The target is a DUF952 domain-containing protein from Halobacteria, and the sequence used here may cover just one of its domains. The binding site combines a largely helical stretch, part polar and part hydrophobic, with neighboring loops and a phenylalanine on a strand.

Target sequence: MAYIAHILAPADWETFEQTEEYRPASLDEQGFVHCSKLGQIVVVADVAHAHRDEWVLLLLDESRLEAPVRYETNEDGGSSFPHVYGPLTLDAVVDSFDFERDQTGFRLPEGLLNYESVR

The binder is a 120-residue nanobody, numbered sequentially along the chain instead of by an antibody scheme. Nothing here is measured: every structure and outcome is computed.

Starting design: EVQLVESGGGLVQPGGSLRLSCAASGFTISRSAMAWFRQAPGKEREFVAESFGNLGIDYGASVVGRFTMSRDDSKNTVYLQMNSLRAEDTAVYYCAAVQYTEYDRRTAYWGQGTLVTVSS

Computed backbone of the complex, before any changes:
């Protein structure tokens, strides 16, 4: 079972829960939803998500996603990141966590450590 | 102001081992993505390993099982333990500090490199 993660604003999570489908701007603009491997979450968030202190972190079961998942690197090489080529669906969400930044940065939610964190 | 200084390269026989070090200054590695790349003569730069703070390490396919990346946050240093070395591992090895601005969108700061030669 392969888990991947996505970080979104609380208001977007509320909408996603109600509509059961999540279509962020990247889906229209780039063709996919940005996700991360569990080990990648904090280093991405500390830069990309530092403009707010409060987010939601979704844990997704890759096998439950209807859209294809591709692990792609940028043009310079390096580690791959999971890209979901379609909307996220609620049945793929295994868990959700409050994901907050303090003065030292983001920390993985305590409950996330119960899942395999390295791929 | 960011500086990365690689060391530990040298000449080694096939089947041997080397440990590379990369000392960082100007930032704290504990929350940073740190990576090793290598470039053999006449070839494009190749991904070797990347550590995402304390949370995970990815390896390139050509080195998985033989190389181990590690960190010592108290010394602000990352390491690459290279075992079972082969002639094709001959390259200049570069340390990189990777800054992710949007998931897989990133910039990197590079060290000067350290030469590893695997030859009998």
């Amino acid at each position: 079972m392969a888990y991947i993660a996505h970080i979104l604003a609380p208001a977007d999570w509320e909408t996603f829960e109600q509509t059961e489908e999540y279509r962020p701007a990247s889906l229209d603009e780039q063709g996919f939803v940005h996700c991360s491997k569990l080990g990648q979450i904090v280093v991405v968030a500390d830069v990309a998500h530092a403009h707010r202190d409060e987010w939601v972190l979704l844990l997704l079961d890759e096998s439950r996603l209807e859209a294809p998942v591709r692990y792609e690197t940028n043009e310079d090489g390096g580690s791959s990141f999971p890209h979901v080529y379609g909307p996220l669906t609620l049945d793929a969400v295994v868990d959700s966590f409050d994901f907050e930044r303090d003065q030292t940065g983001f920390r993985l939610p305590e409950g996330l450590l119960n899942y395999e964190s390295v791929r | 102001e960011v500086q990365l200084v690689e060391s530990g390269g040298g000449l080694v026989q096939p089947g041997g081992s080397l440990r590379l070090s990369c000392a960082a200054s100007g930032f704290t590695i504990s929350r940073s993505a740190m990576a090793w790349f290598r470039q053999a003569p006449g070839k494009e730069r190749e991904f070797v390993a990347e550590s995402f703070g304390n949370l995970g390490i990815d390896y390139g396919a050509s080195v998985v099982g033989r190389f181990t990346m590690s960190r010592d946050d108290s010394k602000n240093t990352v390491y690459l333990q290279m075992n079972s070395l082969r002639a094709e591992d001959t390259a200049v090895y570069y340390c990189a500090a990777v800054q992710y601005t949007e998931y897989d969108r990133r910039t990197a700061y590079w060290g000067q490199g350290t030469l590893v030669t695997v030859s009998s």

At the outset, Arg31 in the binder's CDR1 forms a salt bridge with target Asp46. In CDR2, Phe52 lies against target Gly39, Gln40 and Val43, Glu50 and Asp58 hydrogen-bond to target Ser79, and Asp58 also pairs with target Lys37. CDR3 supplies Tyr100 and Tyr103, while framework Phe37 and Phe47 cover the target loop from Gly77 to Ser79. Each design modifies the current lead, initially this sequence, and is compared with it. All substitutions are in the binder.

The bottom line on Tyr100Val, in CDR3, is much poorer predicted binding. Tyrosine rests on target Val43 and Phe81, whereas the shorter valine keeps only Phe81. The binder shifts and makes new hydrogen bonds through CDR3, but its Tyr103 leaves target Val44 and its Phe52 leaves target Gly39. In this pose, the large ring seems to help seat the loop.

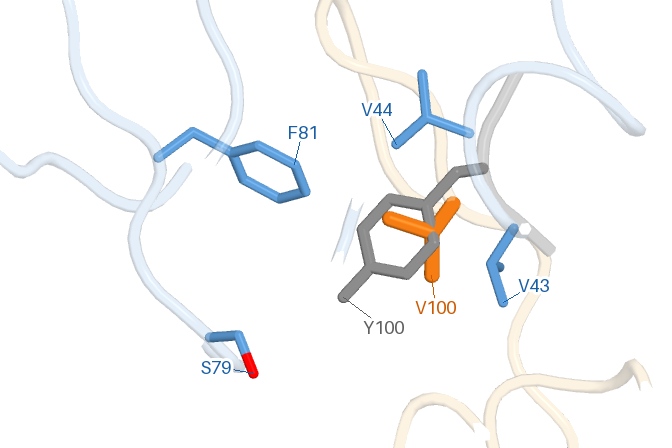
Tyr100Val near target Val43, Val44, Ser79 and Phe81, with the old side chain gray, the new one orange and target residues blue, as in all close-ups. The close-ups each come from a single predicted structure, whose polar contacts are dashed; the description keeps to bonds found in a majority of the models.

For Glu50Leu with Gly53Gln, both in CDR2, the binding outlook is likely very negative. No reliable pose emerges. Leucine cannot reproduce the hydrogen bond from Glu50 to target Ser79, and glutamine adds bulk where glycine has no stable contact. Either could be responsible.

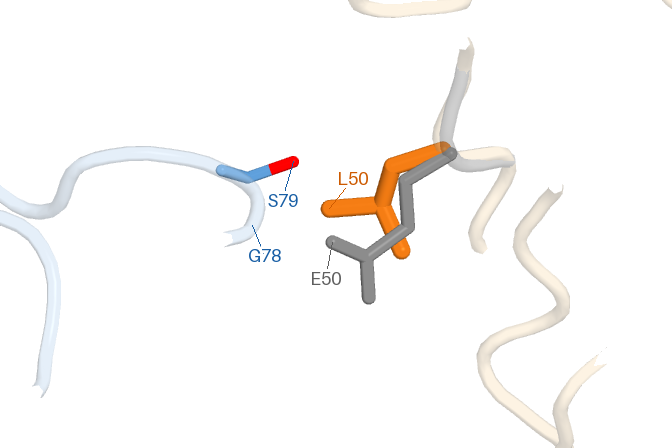
Glu50Leu, overlaid on the lead's pose, near target Gly78 and Ser79.

If the binder takes on Arg31Thr, its engagement with the target will likely be severely impaired. The complex can no longer be modelled with confidence. Arginine pairs with target Asp46 and hydrogen-bonds to the backbone of target Phe106, and threonine probably lacks the charge and reach to take over.

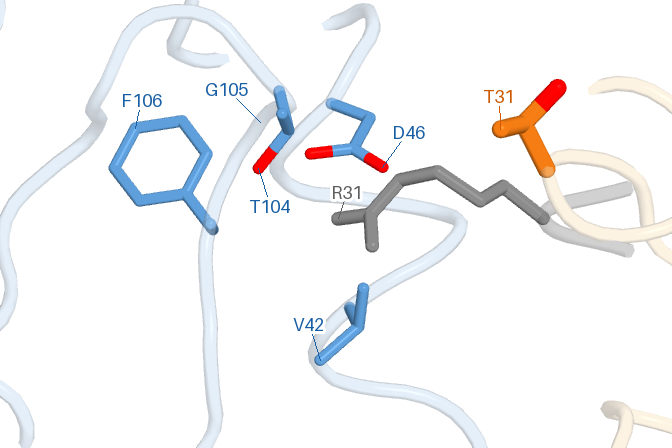
Arg31Thr, overlaid on the lead's pose, near target Val42, Asp46, Thr104, Gly105 and Phe106.

Arg31Val with Asp58Thr comes down to much poorer predicted binding. The placement is again uncertain. These substitutions remove the charged partners of target Asp46 and Lys37, respectively. Since replacing Arg31 alone is already so costly, the design says little about position 58.

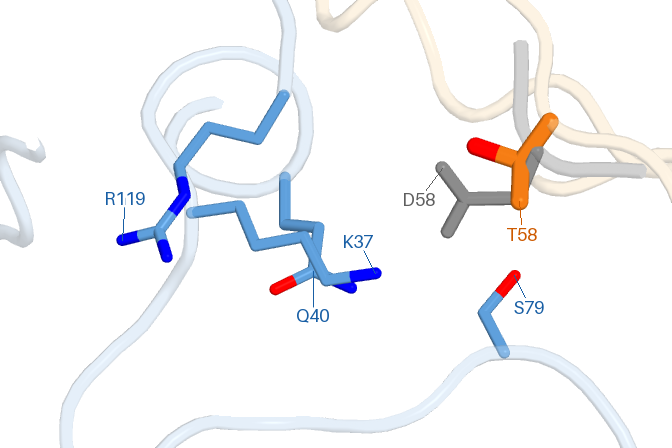
Asp58Thr, overlaid on the lead's pose, near target Lys37, Gln40 and Ser79.

The binding outlook for Ser32Arg in CDR1 with Thr101Ile in CDR3 is likely positive. Position 32 has no stable target contact before or after, and isoleucine, like threonine, only grazes target Val47. Binder Tyr100 gains packing on Val47, while binder Asp104 loses a hydrogen bond to target His83. A more hydrophobic residue may suit the valine-rich helix, but the contacts do not clearly explain the gain. Both substitutions enter the current lead.

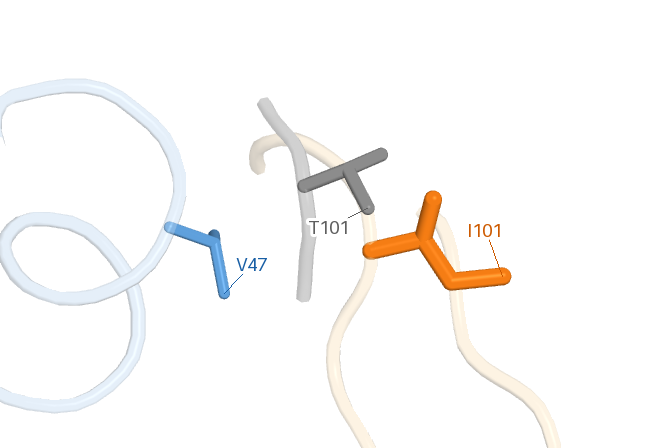
Thr101Ile beside target Val47.

With Tyr103Arg, engagement with the target will likely be impaired. The lead's tyrosine packs against target His34, Val44 and Ala48; arginine keeps His34 and Ala48 but loses Val44. Although binder Asp104 recovers its bond to target His83, a flexible, charged chain appears to cover this partly hydrophobic patch less well than a ring.

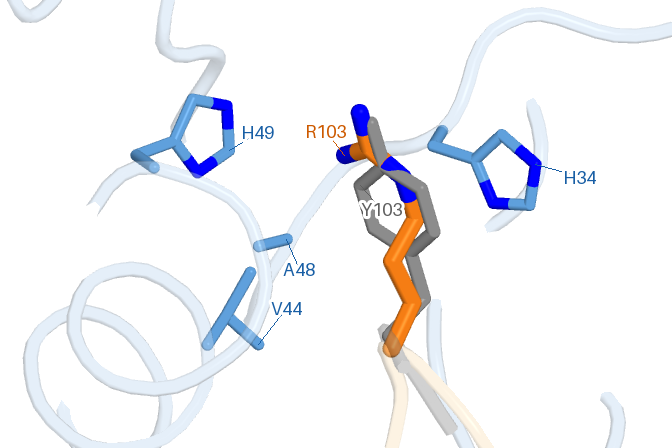
Tyr103Arg among target His34, Val44, Ala48 and His49.

Taken together, Glu102Tyr, Tyr103Val and Thr107Phe give improved predicted binding. The pose shifts, and the aromatic role passes along CDR3. Where Glu102 only brushes target Val47, Tyr102 packs on target His34, Val44, Ala48 and His49 and hydrogen-bonds to His49. Val103 gives up that patch and bonds through its backbone to target Asn74.

Phe107, replacing a threonine with no stable contact, lies on target Asp76 and Gly78 and makes a backbone hydrogen bond to Asp76. Binder Phe52 also gains target Ser79 and Phe81. The patch seems to welcome a tyrosine from either position, though no single substitution can be credited. All three carry forward into the current lead.

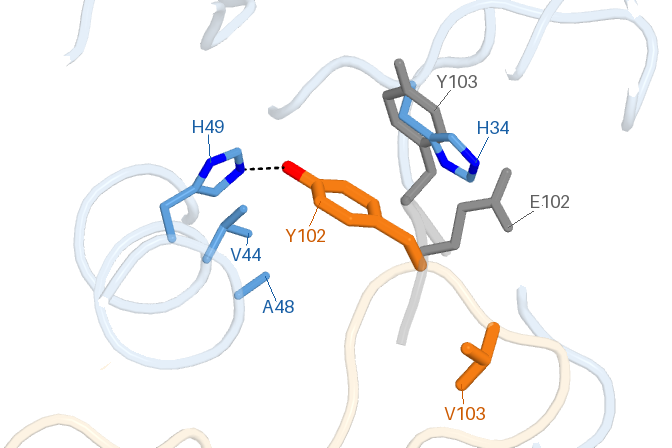
Glu102Tyr and Tyr103Val near target His34, Val44, Ala48 and His49, with the old binder overlaid on the new pose.

For Arg32Met, Phe52Tyr and Ile101Val, the outlook for binding is likely very negative. Met32 loses arginine's light touch on target Val43. Tyr52 adds hydrogen bonds to target Gln40 and Ser79 but leaves Phe81. Ile101, which by now packs on target Val44, Val47 and Ala48, becomes a valine that just skims Val47, and binder Tyr102 loses much of its packing too. The new polar contacts apparently cannot repay the lost hydrophobic ones.

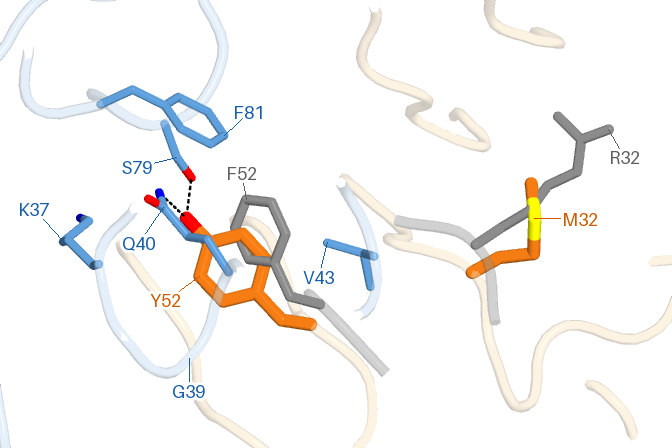
Phe52Tyr and Arg32Met, with target Gly39, Gln40, Val43, Ser79 and Phe81.

If the binder adopts Tyr102Glu, Arg105Tyr and Phe107Lys, its engagement will likely be greatly weakened. Glu102 abandons the patch around target His34 and His49. Tyr105 gives up arginine's salt bridge to target Glu75, and Lys107 keeps none of the ring's contacts with target Asp76 and Gly78. The pose moves, and even binder Arg31 loses its salt bridge to target Asp46. The cost cannot be divided among so many losses.

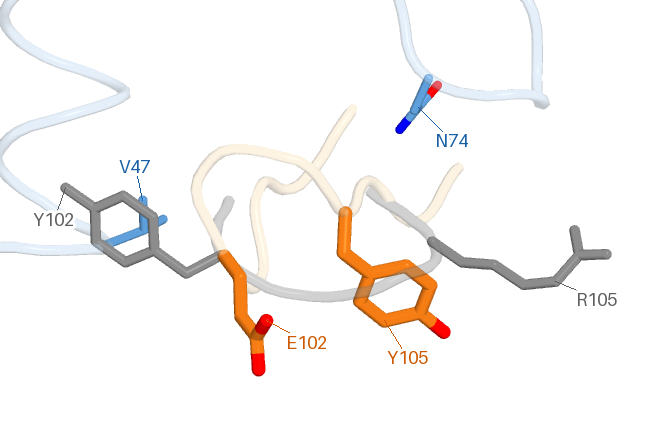
Tyr102Glu and Arg105Tyr near target Val47 and Asn74, with the old binder overlaid on the new pose.

The bottom line on Gly56Phe, in CDR2, is improved predicted binding. Glycine hardly meets target Gly39, whereas phenylalanine packs across target Lys37, Gly39 and Gln40. A flat ring plausibly suits the exposed glycine backbone and the carbon stretches of the flanking polar side chains. Binder Glu50 loses one hydrogen bond to target Ser79 but keeps its bond to that residue's backbone. This design becomes the current lead.

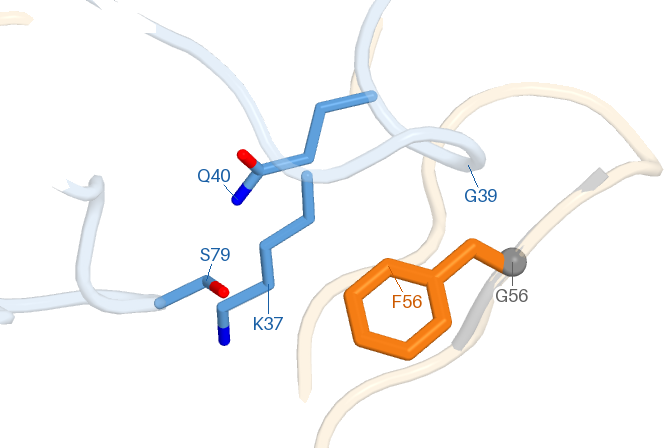
Gly56Phe with target Lys37, Gly39, Gln40 and Ser79.

The binding outlook for Ala33Phe, in CDR1, is likely very negative. Alanine sits just within reach of target Val43, and with phenylalanine the binder finds no dependable placement. There may simply be no room for a ring here.

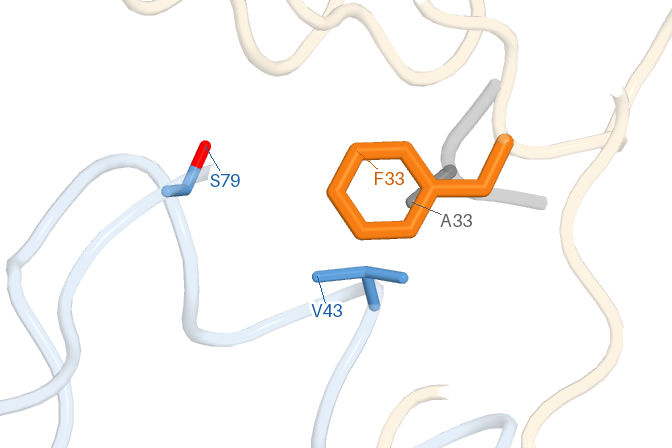
Ala33Phe near target Val43 and Ser79.

With Arg31Leu and Glu50Gln, engagement will likely be severely impaired. The predicted pose is unreliable. In the lead, Arg31 pairs with target Asp46 and hydrogen-bonds to the backbones of target Thr104 and Phe106, which leucine's side chain cannot do. Glutamine might still bond to target Ser79 as Glu50 does, but its own effect is not isolated.

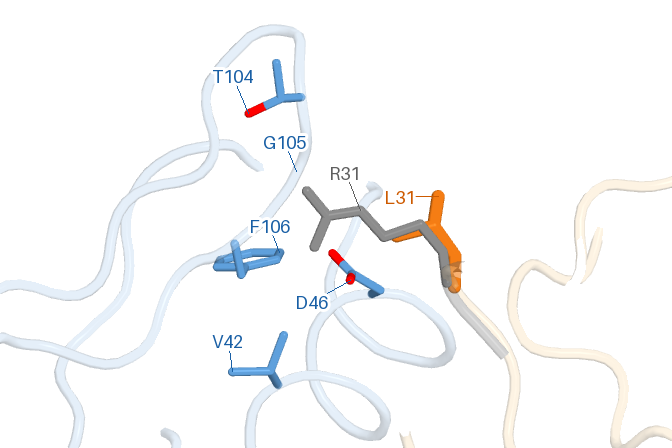
Arg31Leu, overlaid on the lead's pose, near target Asp46, Thr104, Gly105 and Phe106.

Leu55Gln with Arg106Thr amounts to much poorer predicted binding. The polar Gln55 loses leucine's packing on target Val42. Arg106 hydrogen-bonds to target Asn74 and Asp76 and lies against Phe81, while threonine retains only a bond to Asp76. The binder shifts, loosening contacts at its Arg31, Phe56 and Ile101, which suggests that one or both of the replaced side chains steady the pose.

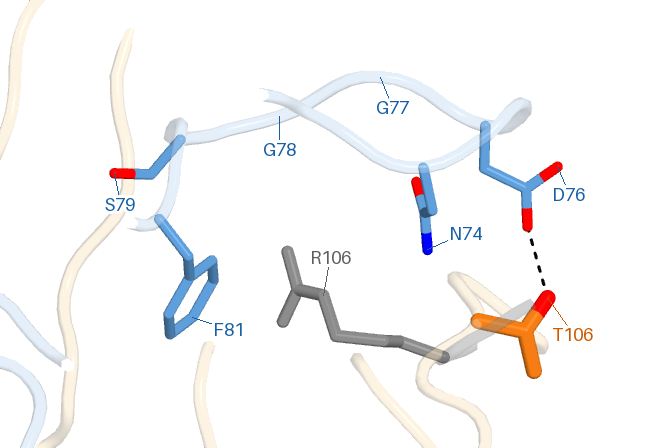
Arg106Thr near target Asn74, Asp76, Gly77, Gly78, Ser79 and Phe81.

For Tyr100Asp, the binding outlook is likely neutral. Both residues only graze target Val47, and binder Ile101 picks up target Phe81. The contrast with Tyr100Val probably reflects context: after the rearrangement of CDR3, Tyr100 no longer rests on target Val43 and Phe81 and has little to lose. The current lead keeps tyrosine.

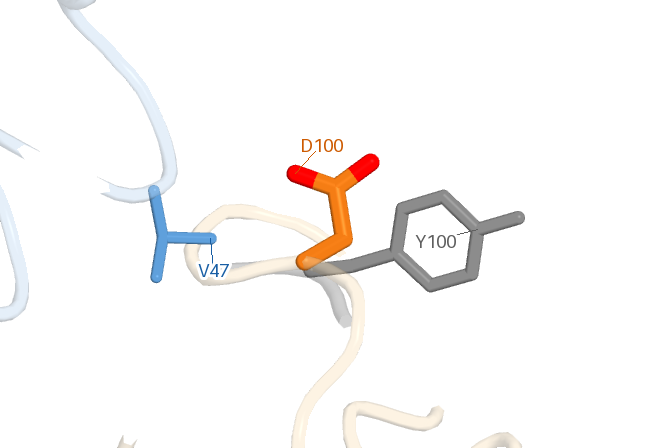
Tyr100Asp beside target Val47.

If the binder takes on Asp58Asn, Asp104Ser and Arg106Ser, its engagement will likely be greatly reduced. No convincing pose remains. Asn58 lacks the charge to pair with target Lys37, and Ser106 is probably too short to span target Asn74 and Phe81. Asp104 packs on target Glu75 and bonds to it backbone to backbone; serine would remove the like-charge pairing there, but any benefit is hidden.

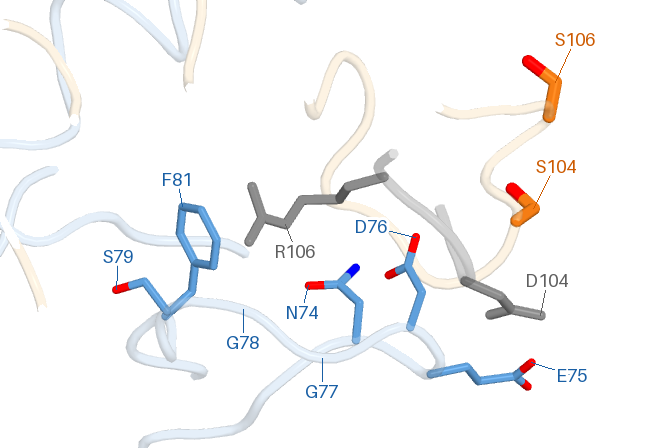
Arg106Ser and Asp104Ser, overlaid on the lead's pose, near target Asn74, Glu75, Asp76 and Phe81.

The bottom line on Phe52Asn with Phe56Val is much poorer predicted binding. Asn52 keeps target Val43 but loses Gln40, Ser79 and Phe81, and Val56 retains none of the ring's packing on target Lys37, Gly39 and Gln40. Neighboring binder residues make new contacts, but these seem a poor replacement for broad aromatic cover.

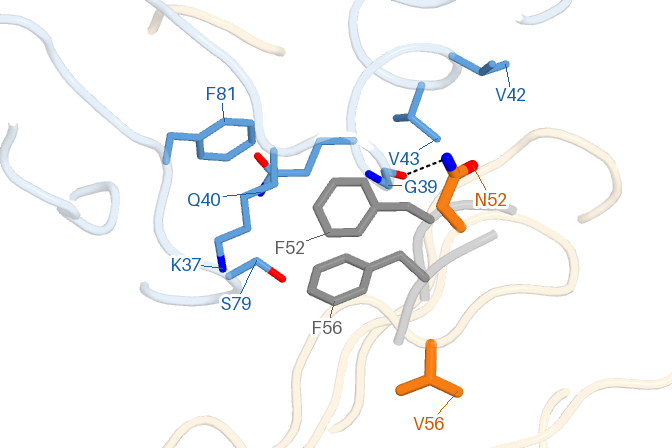
Phe52Asn and Phe56Val with target Lys37, Gly39, Gln40, Val43, Ser79 and Phe81.

For Phe56Asn, Ile101Tyr and Phe107Asn, the binding outlook is likely very negative. Asn56 holds only target Gly39, and Asn107 loses target Asp76 and Gly78. Tyr101, despite its size, merely brushes target Val47, where isoleucine also covers Val44 and Ala48. Since valine loses the same packing, shape may matter more than bulk at 101, although neither change is tested alone.

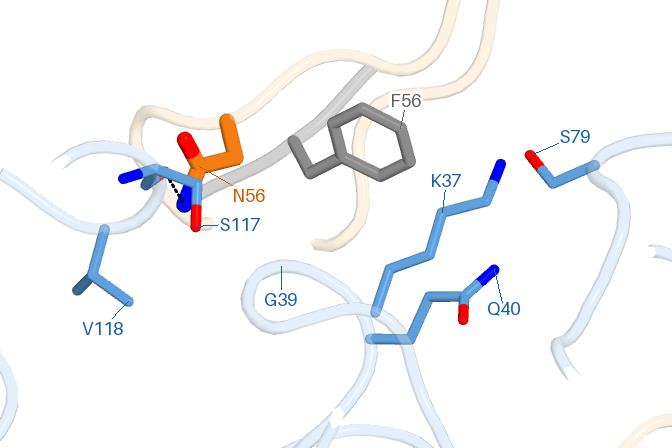
Phe56Asn near target Lys37, Gly39, Gln40 and Ser79.

With Gly53Ser, engagement with the target will likely be preserved. Glycine has only a marginal contact with target Val43, and serine has no stable one. A small side chain seems tolerated without adding anything, and the current lead keeps glycine.

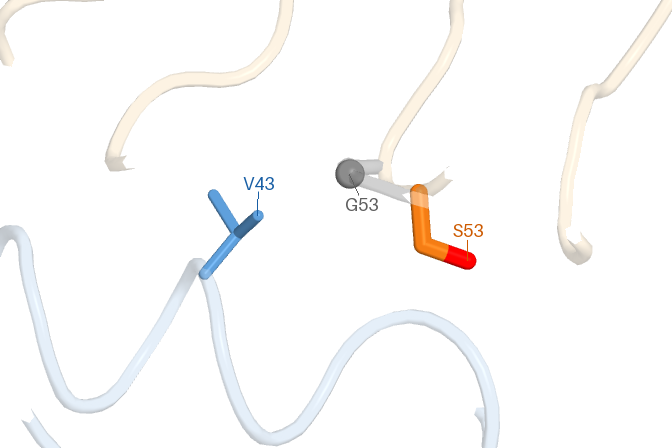
Gly53Ser near target Val43.

Phe52Thr comes down to much poorer predicted binding. Threonine stays on target Gln40 and hydrogen-bonds to the backbone of Gly39, but loses Val43, Ser79 and Phe81. Binder Phe56 also slips off target Lys37 and Gln40. This lone substitution suggests that Phe52 both bridges the target's helix and strand and supports the neighboring ring.

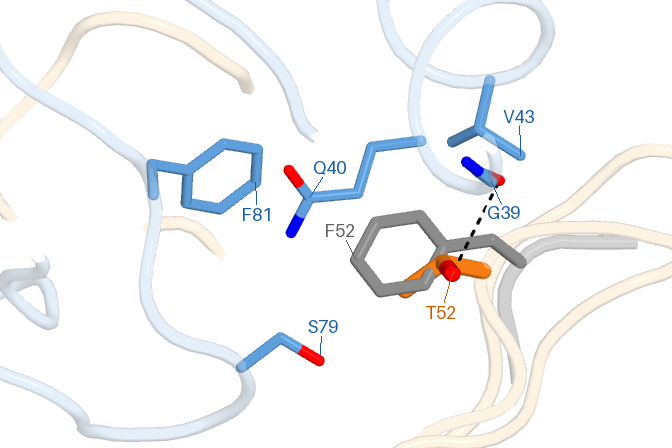
Phe52Thr with target Gly39, Gln40, Val43, Ser79 and Phe81.

The best design overall carries Ser32Arg, Gly56Phe, Thr101Ile, Glu102Tyr, Tyr103Val and Thr107Phe. It is predicted to bind far better than the start, with a confidently modelled interface.

Final design: EVQLVESGGGLVQPGGSLRLSCAASGFTISRRAMAWFRQAPGKEREFVAESFGNLFIDYGASVVGRFTMSRDDSKNTVYLQMNSLRAEDTAVYYCAAVQYIYVDRRFAYWGQGTLVTVSS

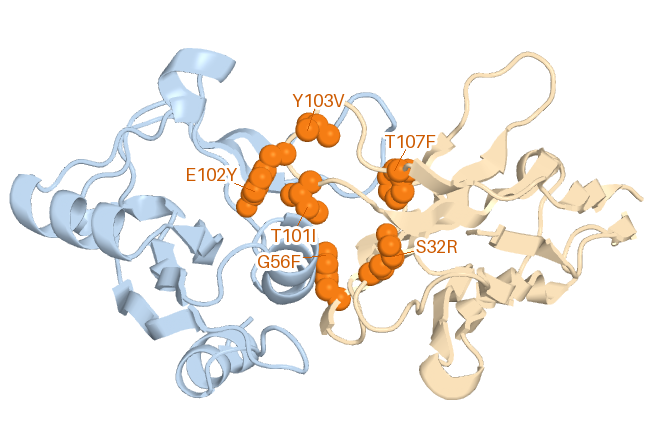
The final complex, with the target pale blue, the binder pale orange and side chains that differ from the start as orange spheres.

For this target, the predictions favor broad hydrophobic packing held in place by well-positioned charges. The clearest evidence, from single substitutions, supports arginine at binder position 31 facing target Asp46, phenylalanine at 52 reaching target Val43 and Phe81, and phenylalanine at 56 over target Lys37, Gly39 and Gln40.

Combined substitutions point to isoleucine at 101 on the target's valine-rich helix, tyrosine at 102 by target His34 and His49, and phenylalanine at 107 on target Asp76 and Gly78. With similar caution, they favor keeping the binder's acidic Glu50 and Asp58 near target Ser79 and Lys37, its hydrophobic Leu55 on target Val42, and its long Arg105 and Arg106 along the target's Asn74 to Asp76 loop.

The predictions argue against a short, uncharged residue at 31, a bulky ring at 33, and trading interface rings for small or polar side chains, even when a hydrogen bond is gained. In the final pose, serine at 53 and aspartate at 100 appear tolerated but offer no expected gain.